# A nanobody against a DUF3846 protein, mutant by mutant

A glutamate in a loop of the target, a DUF3846 domain-containing protein from Eubacteriales, stood out in the starting model: its negative charge paired with both a lysine and an arginine of the nanobody. The site also included further acidic residues, a stretch of strand and a hydrophobic patch on a helix.

Target sequence: MQVIRKDPGKPPRLVEIPNTLKALQQAVGGYIETVSFCEDALVICNEEGLLMGLAPNCSFLGIPFVGTILIVGRSGEEFCSLSHTAQQLLLSQLGAGEQP

Starting nanobody: QVQLVESGGGLVQPGGSLRLSCAASGFNFLIASMTWVRQAPGKGPEWIAVIDNLGSVTRTDSTKGRFTISRDNAKNTLYLQMTSLKPEDTALYYCAKVLKFGPSVEIRYRGPGTQVTVSS

Computed backbone of the complex, before any changes:
């Protein structure tokens, strides 16, 4: 699935990631947390990121995230690729330097 | 350390109401997805509803809309409002922090539960 990856201190980028729990956990470095921000998209981050002392990343929708995050699409209960429109919008918003 | 502490259970007559509370600490409640699960004697655990960080609710049909999940993020508290209680609602009710992955829900942390008994 086509998703946005945002690493601490780096610009957001599009990546292809398998829609599997293992791939998502490997990307964030531990157990995942899912944080909804609209009906068709959500953020995936490390559930234990604060306990692990992961580096500050960005604030998104007023939420300060730490460590690597993924922004993924959602259709019903399934994760999916972000729409092309969502990809462009989110790359622009995250690339505009949203600060914690 | 993660703590989830349920309260509000007890003995109630059929047709009655109860409000269960779950006080949460040791994790960021604001971004968490939370659930209530019940387990009746001799049965497996049964999900009631999941509420995400935005307050969006996905529920099972098992309670037929008689139970309402809600959250108070300022108090780090999860609620279950139960109405029109029936004897088949008798169970241990516990709150949990969950991960949803597709239709699957994985319990990450749970409380010890509060007993609800519906009997004449």
């Amino acid at each position: 699935m086509q998703v946005i990856r945002k690493d601490p201190g780096k610009p957001p980028r599009l990546v292809e990631i398998p829609n599997t729990l293992k791939a998502l956990q490997q990307a964030v470095g531990g157990y995942i947390e899912t944080v909804s921000f609209c009906e068709d998209a959500l953020v995936i981050c490390n559930e234990e990121g604060l306990l692990m002392g992961l580096a500050p990343n960005c604030s998104f929708l007023g939420i300060p995230f730490v460590g690597t995050i993924l922004i993924v699409g959602r259709s019903g209960e399934e994760f999916c690729s972000l729409s092309h429109t969502a990809q462009q919008l989110l790359l622009s918003q995250l690339g505009a330097g949203e600060q914690p | 350390q993660v703590q989830l502490v349920e309260s509000g259970g007890g003995l109630v007559q059929p047709g009655g109401s109860l409000r269960l509370s779950c006080a949460a600490s040791g994790f960021n409640f604001l971004i968490a997805s939370m659930t209530w699960v019940r387990q009746a004697p001799g049965k497996g655990p049964e999900w009631i509803a999941v509420i995400d960080n935005l307050g969006s609710v996905t529920r099972t049909d098992s309670t037929k809309g008689r139970f309402t999940i809600s959250r108070d993020n300022a108090k780090n508290t999860l609620y279950l409002q139960m109405t029109s209680l029936k004897p088949e609602d008798t169970a241990l009710y516990y709150c949990a922090k969950v991960l949803k992955f597709g239709p699957s829900v994985e319990i990450r942390y749970r409380g010890p539960g509060t007993q609800v008994t519906v009997s004449s």

All structures and binding effects described here were predicted by computation, and none is an experimental result.

That glutamate, target Glu47, met Lys97 and Arg108 in the binder's third recognition loop, CDR3. Phe101 of the same loop rested against target Thr20, Leu21, Leu24 and Phe79. CDR2 lay along the target strand from Val35 to Phe37, while Ile31 of CDR1 touched target Val35 and Ile63. Each mutant was built from the running best and compared with it.

## 1. R108Q

R108Q was predicted to be severely damaging. Arg108 in CDR3 had lain against target Tyr31 and formed a salt bridge with Glu47. Glutamine is shorter and neutral, so losing that charge pair was a likely cause, although the mutant could not be placed reliably on the target.

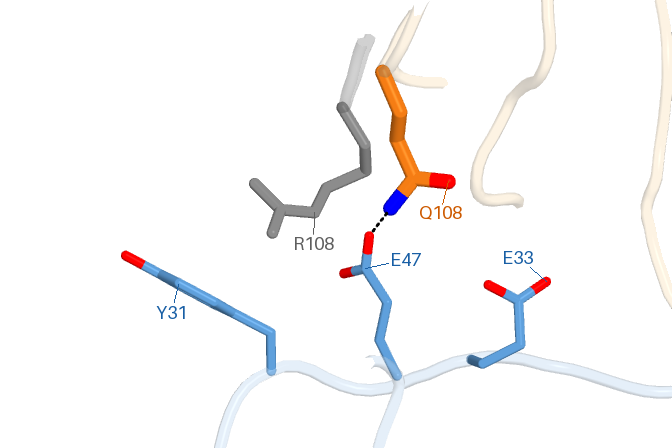
R108Q, with the old side chain in gray, the new one in orange, and target Tyr31, Glu33 and Glu47 in blue. These views use one predicted model apiece and draw its polar contacts as dashes; a bond that most other predictions lack is treated as absent in the text.

## 2. N53F/L99Y

With N53F/L99Y, the modelled interface deteriorated sharply. Asn53 in CDR2 had touched target Val35 and Ser36 and hydrogen-bonded to the Ser36 backbone, while Leu99 in CDR3 had leaned on target Ile32. The aromatic rings may have been too bulky, but no dependable complex emerged, and the blame could not be divided between them.

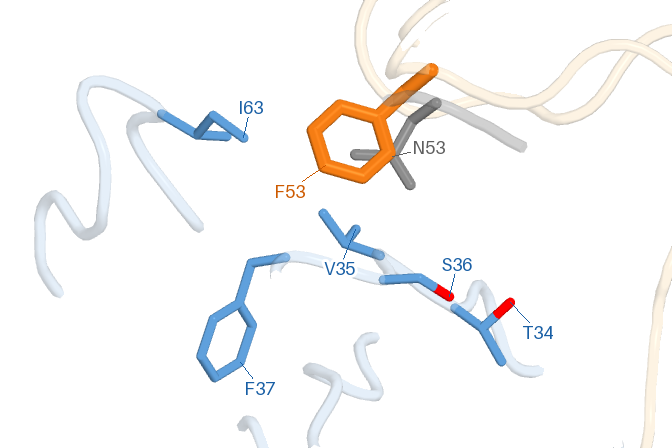
N53F beside target Val35, Ser36, Phe37 and Ile63.

## 3. N53Q

Predicted affinity decreased steeply with N53Q. Glutamine keeps asparagine's amide but carries it one carbon farther out. The mutant's contacts were uncertain, but the hydrogen bond to the backbone of target Ser36 may have required the shorter reach. That reading would also fit the result of the mutant carrying phenylalanine here.

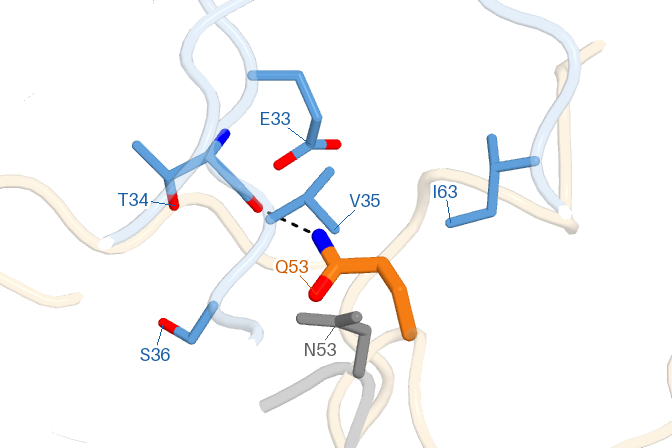
N53Q along the target strand from Glu33 to Ser36.

## 4. P103L

P103L was computed to be unfavorable. Pro103 in CDR3 had only grazed target Glu77 and Glu78, and the mutant had no well-defined placement, so contacts explained little. Proline restricts the backbone and may have helped to shape the loop.

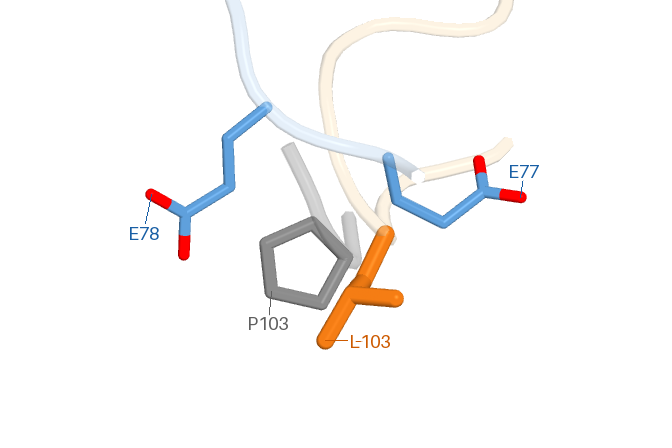
P103L near target Glu77 and Glu78.

## 5. K97G/P103N

The predicted effect of K97G/P103N was strongly negative. Binder Lys97 had formed salt bridges with target Glu33 and Glu47, which glycine cannot do. Adding a glycine while removing Pro103 could also have loosened CDR3. The complex was too uncertain to inspect, and neither substitution was tested alone.

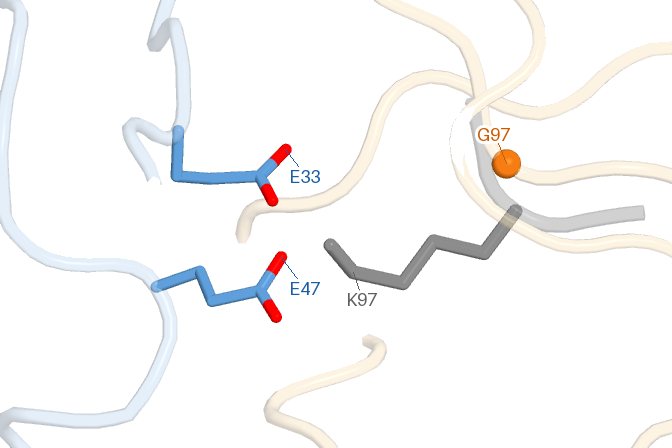
K97G opposite target Glu33 and Glu47.

## 6. L54D

The modelled interface deteriorated with L54D. Leu54 in CDR2 had nestled against target Ser36 and Phe37. Where aspartate would sit was unclear, but a small charged group that prefers water was probably a poor partner for the phenylalanine ring.

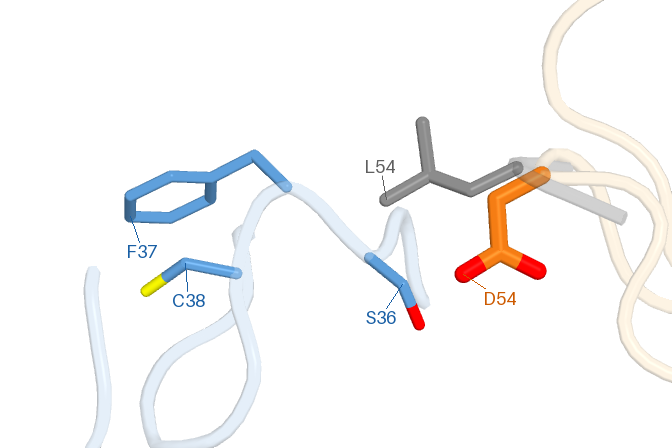
L54D next to target Ser36, Phe37 and Cys38.

## 7. D52I

D52I was computed to be highly unfavorable. Asp52 in CDR2 had hydrogen-bonded to target Ser36, and isoleucine's side chain has no polar atom to do the same. That loss may explain why no convincing complex was found. The starting design was still the running best.

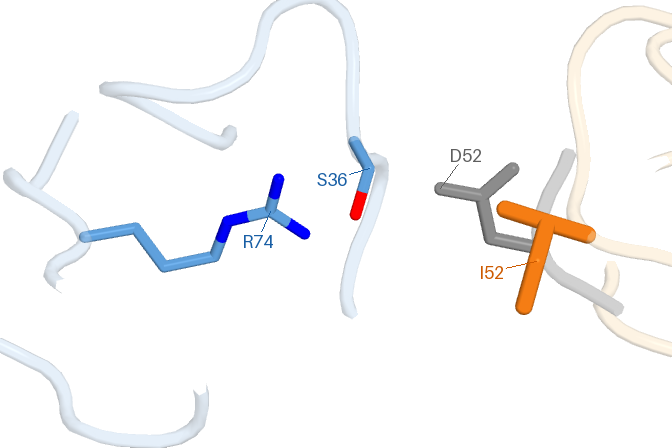
D52I with target Ser36 and Arg74.

## 8. L30Y

The modelled interface improved with L30Y. Leu30 in CDR1 had made no consistent contact, whereas tyrosine reached target Ile63. Its longer, flat side chain probably covered hydrophobic surface that leucine had missed. This mutant became the running best.

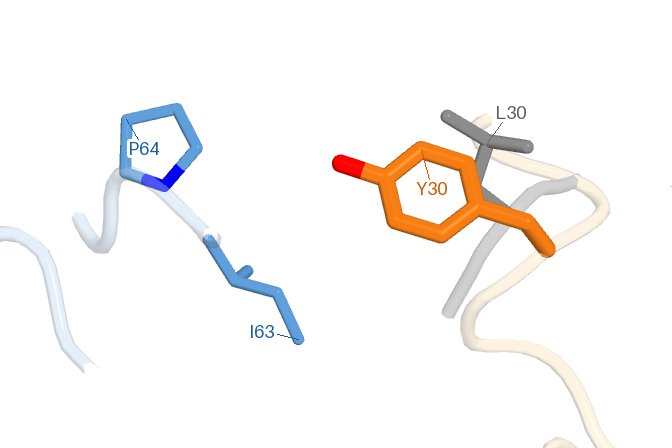
L30Y near target Ile63 and Pro64.

## 9. G102D

G102D was predicted to be very damaging. Gly102 in CDR3 had sat at the edge of contact with target Glu77 and Glu78. Aspartate may have been repelled by those acids, or the loop may have needed glycine's backbone freedom. Without a trustworthy model of the complex, both explanations stayed open.

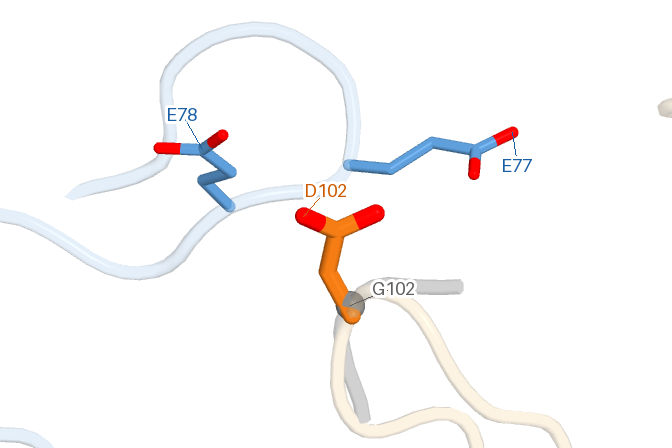
G102D beside target Glu77 and Glu78.

## 10. R108E

With R108E, predicted affinity decreased greatly. The substitution reversed the charge that had paired with target Glu47, and the binder's placement became uncertain. Together with the glutamine result, this suggested that position 108 needed a positive charge, and perhaps arginine's length against target Tyr31 as well.

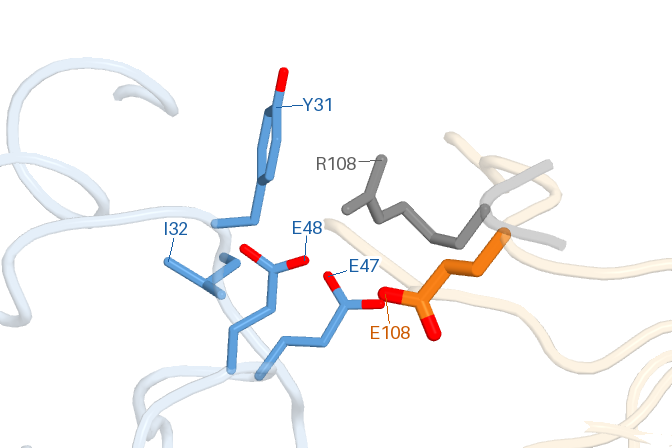
R108E among target Tyr31, Ile32, Glu47 and Glu48.

## 11. D52Y

D52Y had a large negative predicted effect. Tyrosine can hydrogen-bond, but its hydroxyl lies far beyond where the carboxylate of binder Asp52 had met target Ser36. No new contacts could be assigned. Like isoleucine before it, tyrosine pointed to a preference for a short polar side chain here.

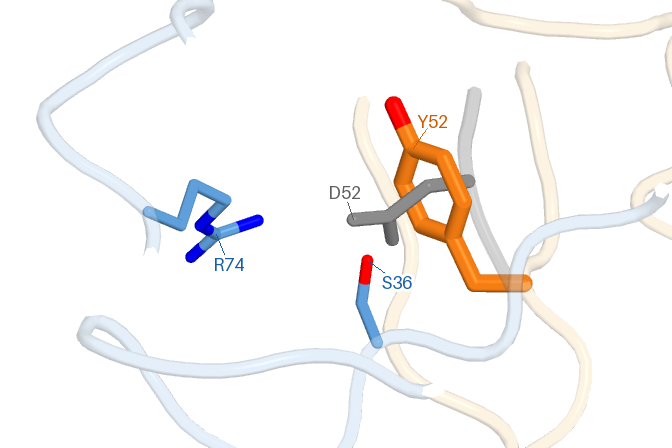
D52Y near target Ser36 and Arg74.

## 12. L99Q

Predicted affinity increased greatly with L99Q. Binder Leu99 had simply rested on target Ile32. Glutamine kept that contact, extended it to target Tyr31, and hydrogen-bonded to Gln25 and the Ile32 backbone. Its amide appeared to satisfy polar groups that leucine could not.

Elsewhere, binder Ile31 gained contact with target Glu33, binder Phe101 with target Asn19, and binder Pro103 with target Glu77. The running best now carried L30Y/L99Q.

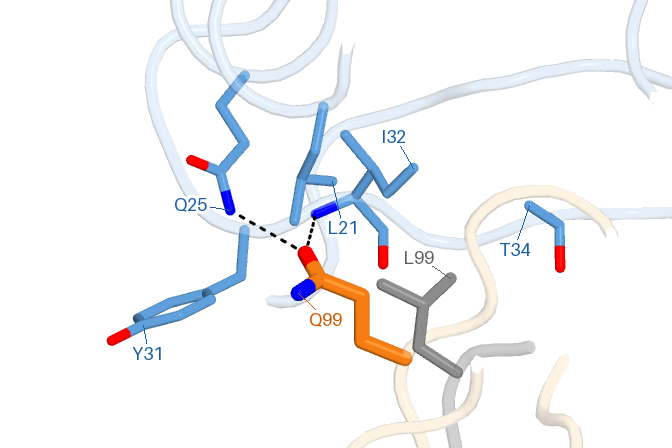
L99Q amid target Leu21, Gln25, Tyr31, Ile32 and Thr34.

## 13. I31Y

I31Y was predicted to be tolerated, with no clear gain. The new CDR1 tyrosine kept isoleucine's contacts with target Glu33, Val35 and Ile63, reached Phe65 and hydrogen-bonded to the Pro64 backbone. Binder Asp52 also gained a salt bridge with target Arg74. The contacts did not reveal why these additions brought no benefit, and the substitution was not kept.

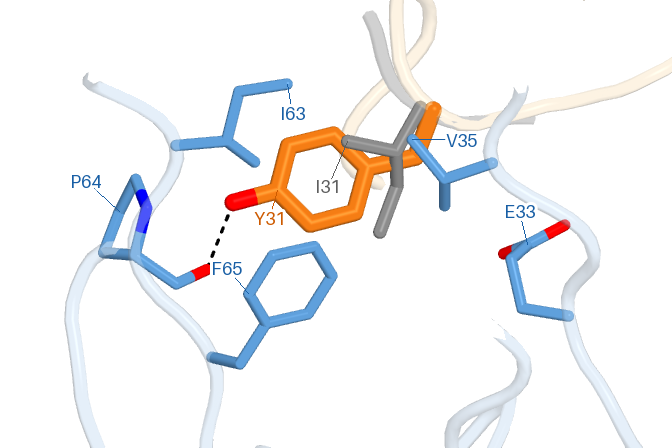
Binder I31Y facing target Glu33, Val35, Ile63, Pro64 and Phe65.

## 14. N28P/K100L

N28P/K100L was computed to be favorable. Position 28 in CDR1 only brushed target Leu50, both before and after. In CDR3, Lys100 had formed a salt bridge with target Glu77, whereas leucine lay loosely near target Ile32, Thr34 and Phe79. Arg59 of CDR2 took over the pairing with Glu77, and binder Pro103 lost its packing against target Glu77 and Glu78.

The exchange of partners may have helped, or proline may have stiffened CDR1, but neither substitution could be credited alone. Both joined the running best.

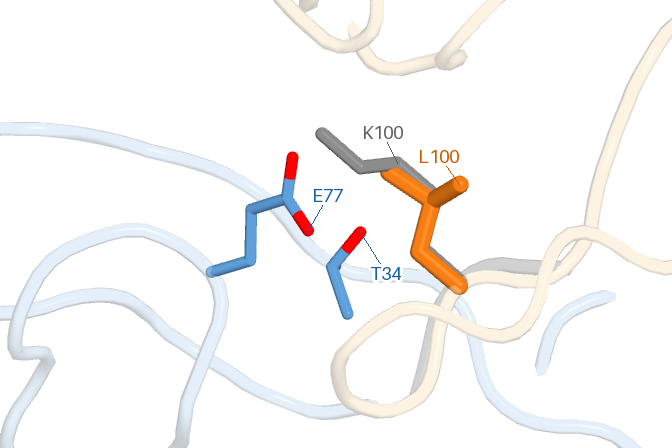
K100L with target Thr34 and Glu77.

## 15. A32S

A32S left predicted affinity essentially unchanged. Alanine and serine alike made only marginal contact with target Glu33 from this CDR1 position, so the added hydroxyl seemed to have little to do. Neighboring binder Ile31 lost its contact with Glu33 at no evident cost. The running best kept alanine.

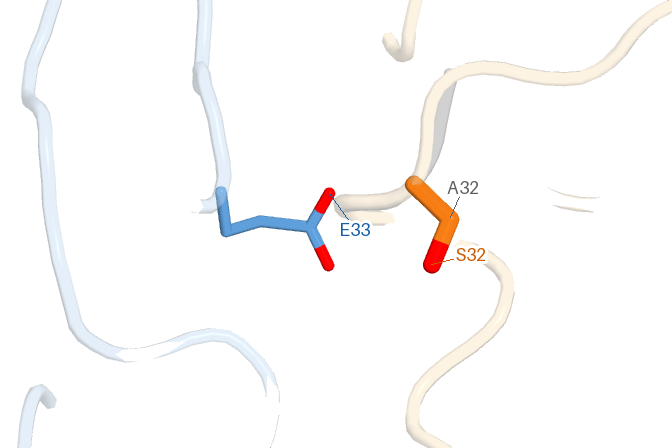
A32S near target Glu33.

## 16. L100H

The predicted effect of L100H was negative. Like leucine, histidine only skimmed target Ile32, Thr34 and Phe79, but the salt bridge between binder Arg59 and target Glu77 disappeared. That pairing had also been absent with Lys100, which suggested that position 100 acted partly through its surroundings. Leucine stayed.

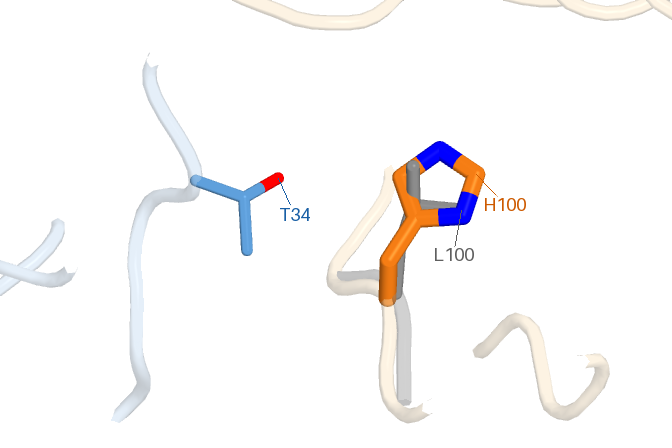
L100H beside target Thr34.

## The overall best and what the target wants

The best design was mutant 14, which carried N28P/L30Y/L99Q/K100L. Its interface was modelled with confidence and computed to be far more favorable than that of the start.

Final nanobody: QVQLVESGGGLVQPGGSLRLSCAASGFPFYIASMTWVRQAPGKGPEWIAVIDNLGSVTRTDSTKGRFTISRDNAKNTLYLQMTSLKPEDTALYYCAKVQLFGPSVEIRYRGPGTQVTVSS

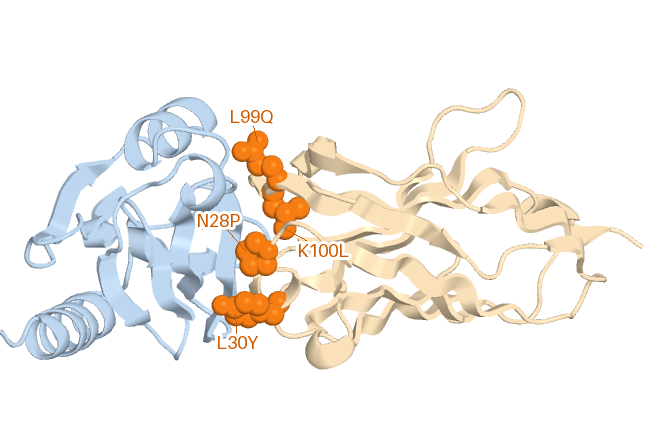
The whole final complex, with the target in pale blue, the binder in pale orange and the side chains that differ from the start as orange spheres.

The predictions favored positive side chains opposite the target's glutamates: binder Lys97 at Glu33 and Glu47, Arg108 at Glu47 and Glu48, and Arg59 at Glu77. Along the target's strand, they favored polar groups of suitable length, with binder Asp52 and Asn53 at Ser36, and binder Gln99 linking the Ile32 backbone to the helix residue Gln25. Binder Tyr109 added a hydrogen bond to target Glu48.

Hydrophobic packing came from binder Leu54 on target Phe37, binder Ile31 on target Val35 and Ile63, and binder Phe101, which was never varied, on target Leu21, Leu24 and Phe79. Binder Tyr30 and Leu100 were also preferred, although neither was among the main contacts of the final model.

The predictions argued against neutralizing or reversing the charge of binder Arg108, enlarging Asp52 or Asn53, placing aspartate at position 54 or 102, and putting histidine at 100. Both mutants that replaced Pro103, one of which also removed Lys97, were computed to be unfavorable too.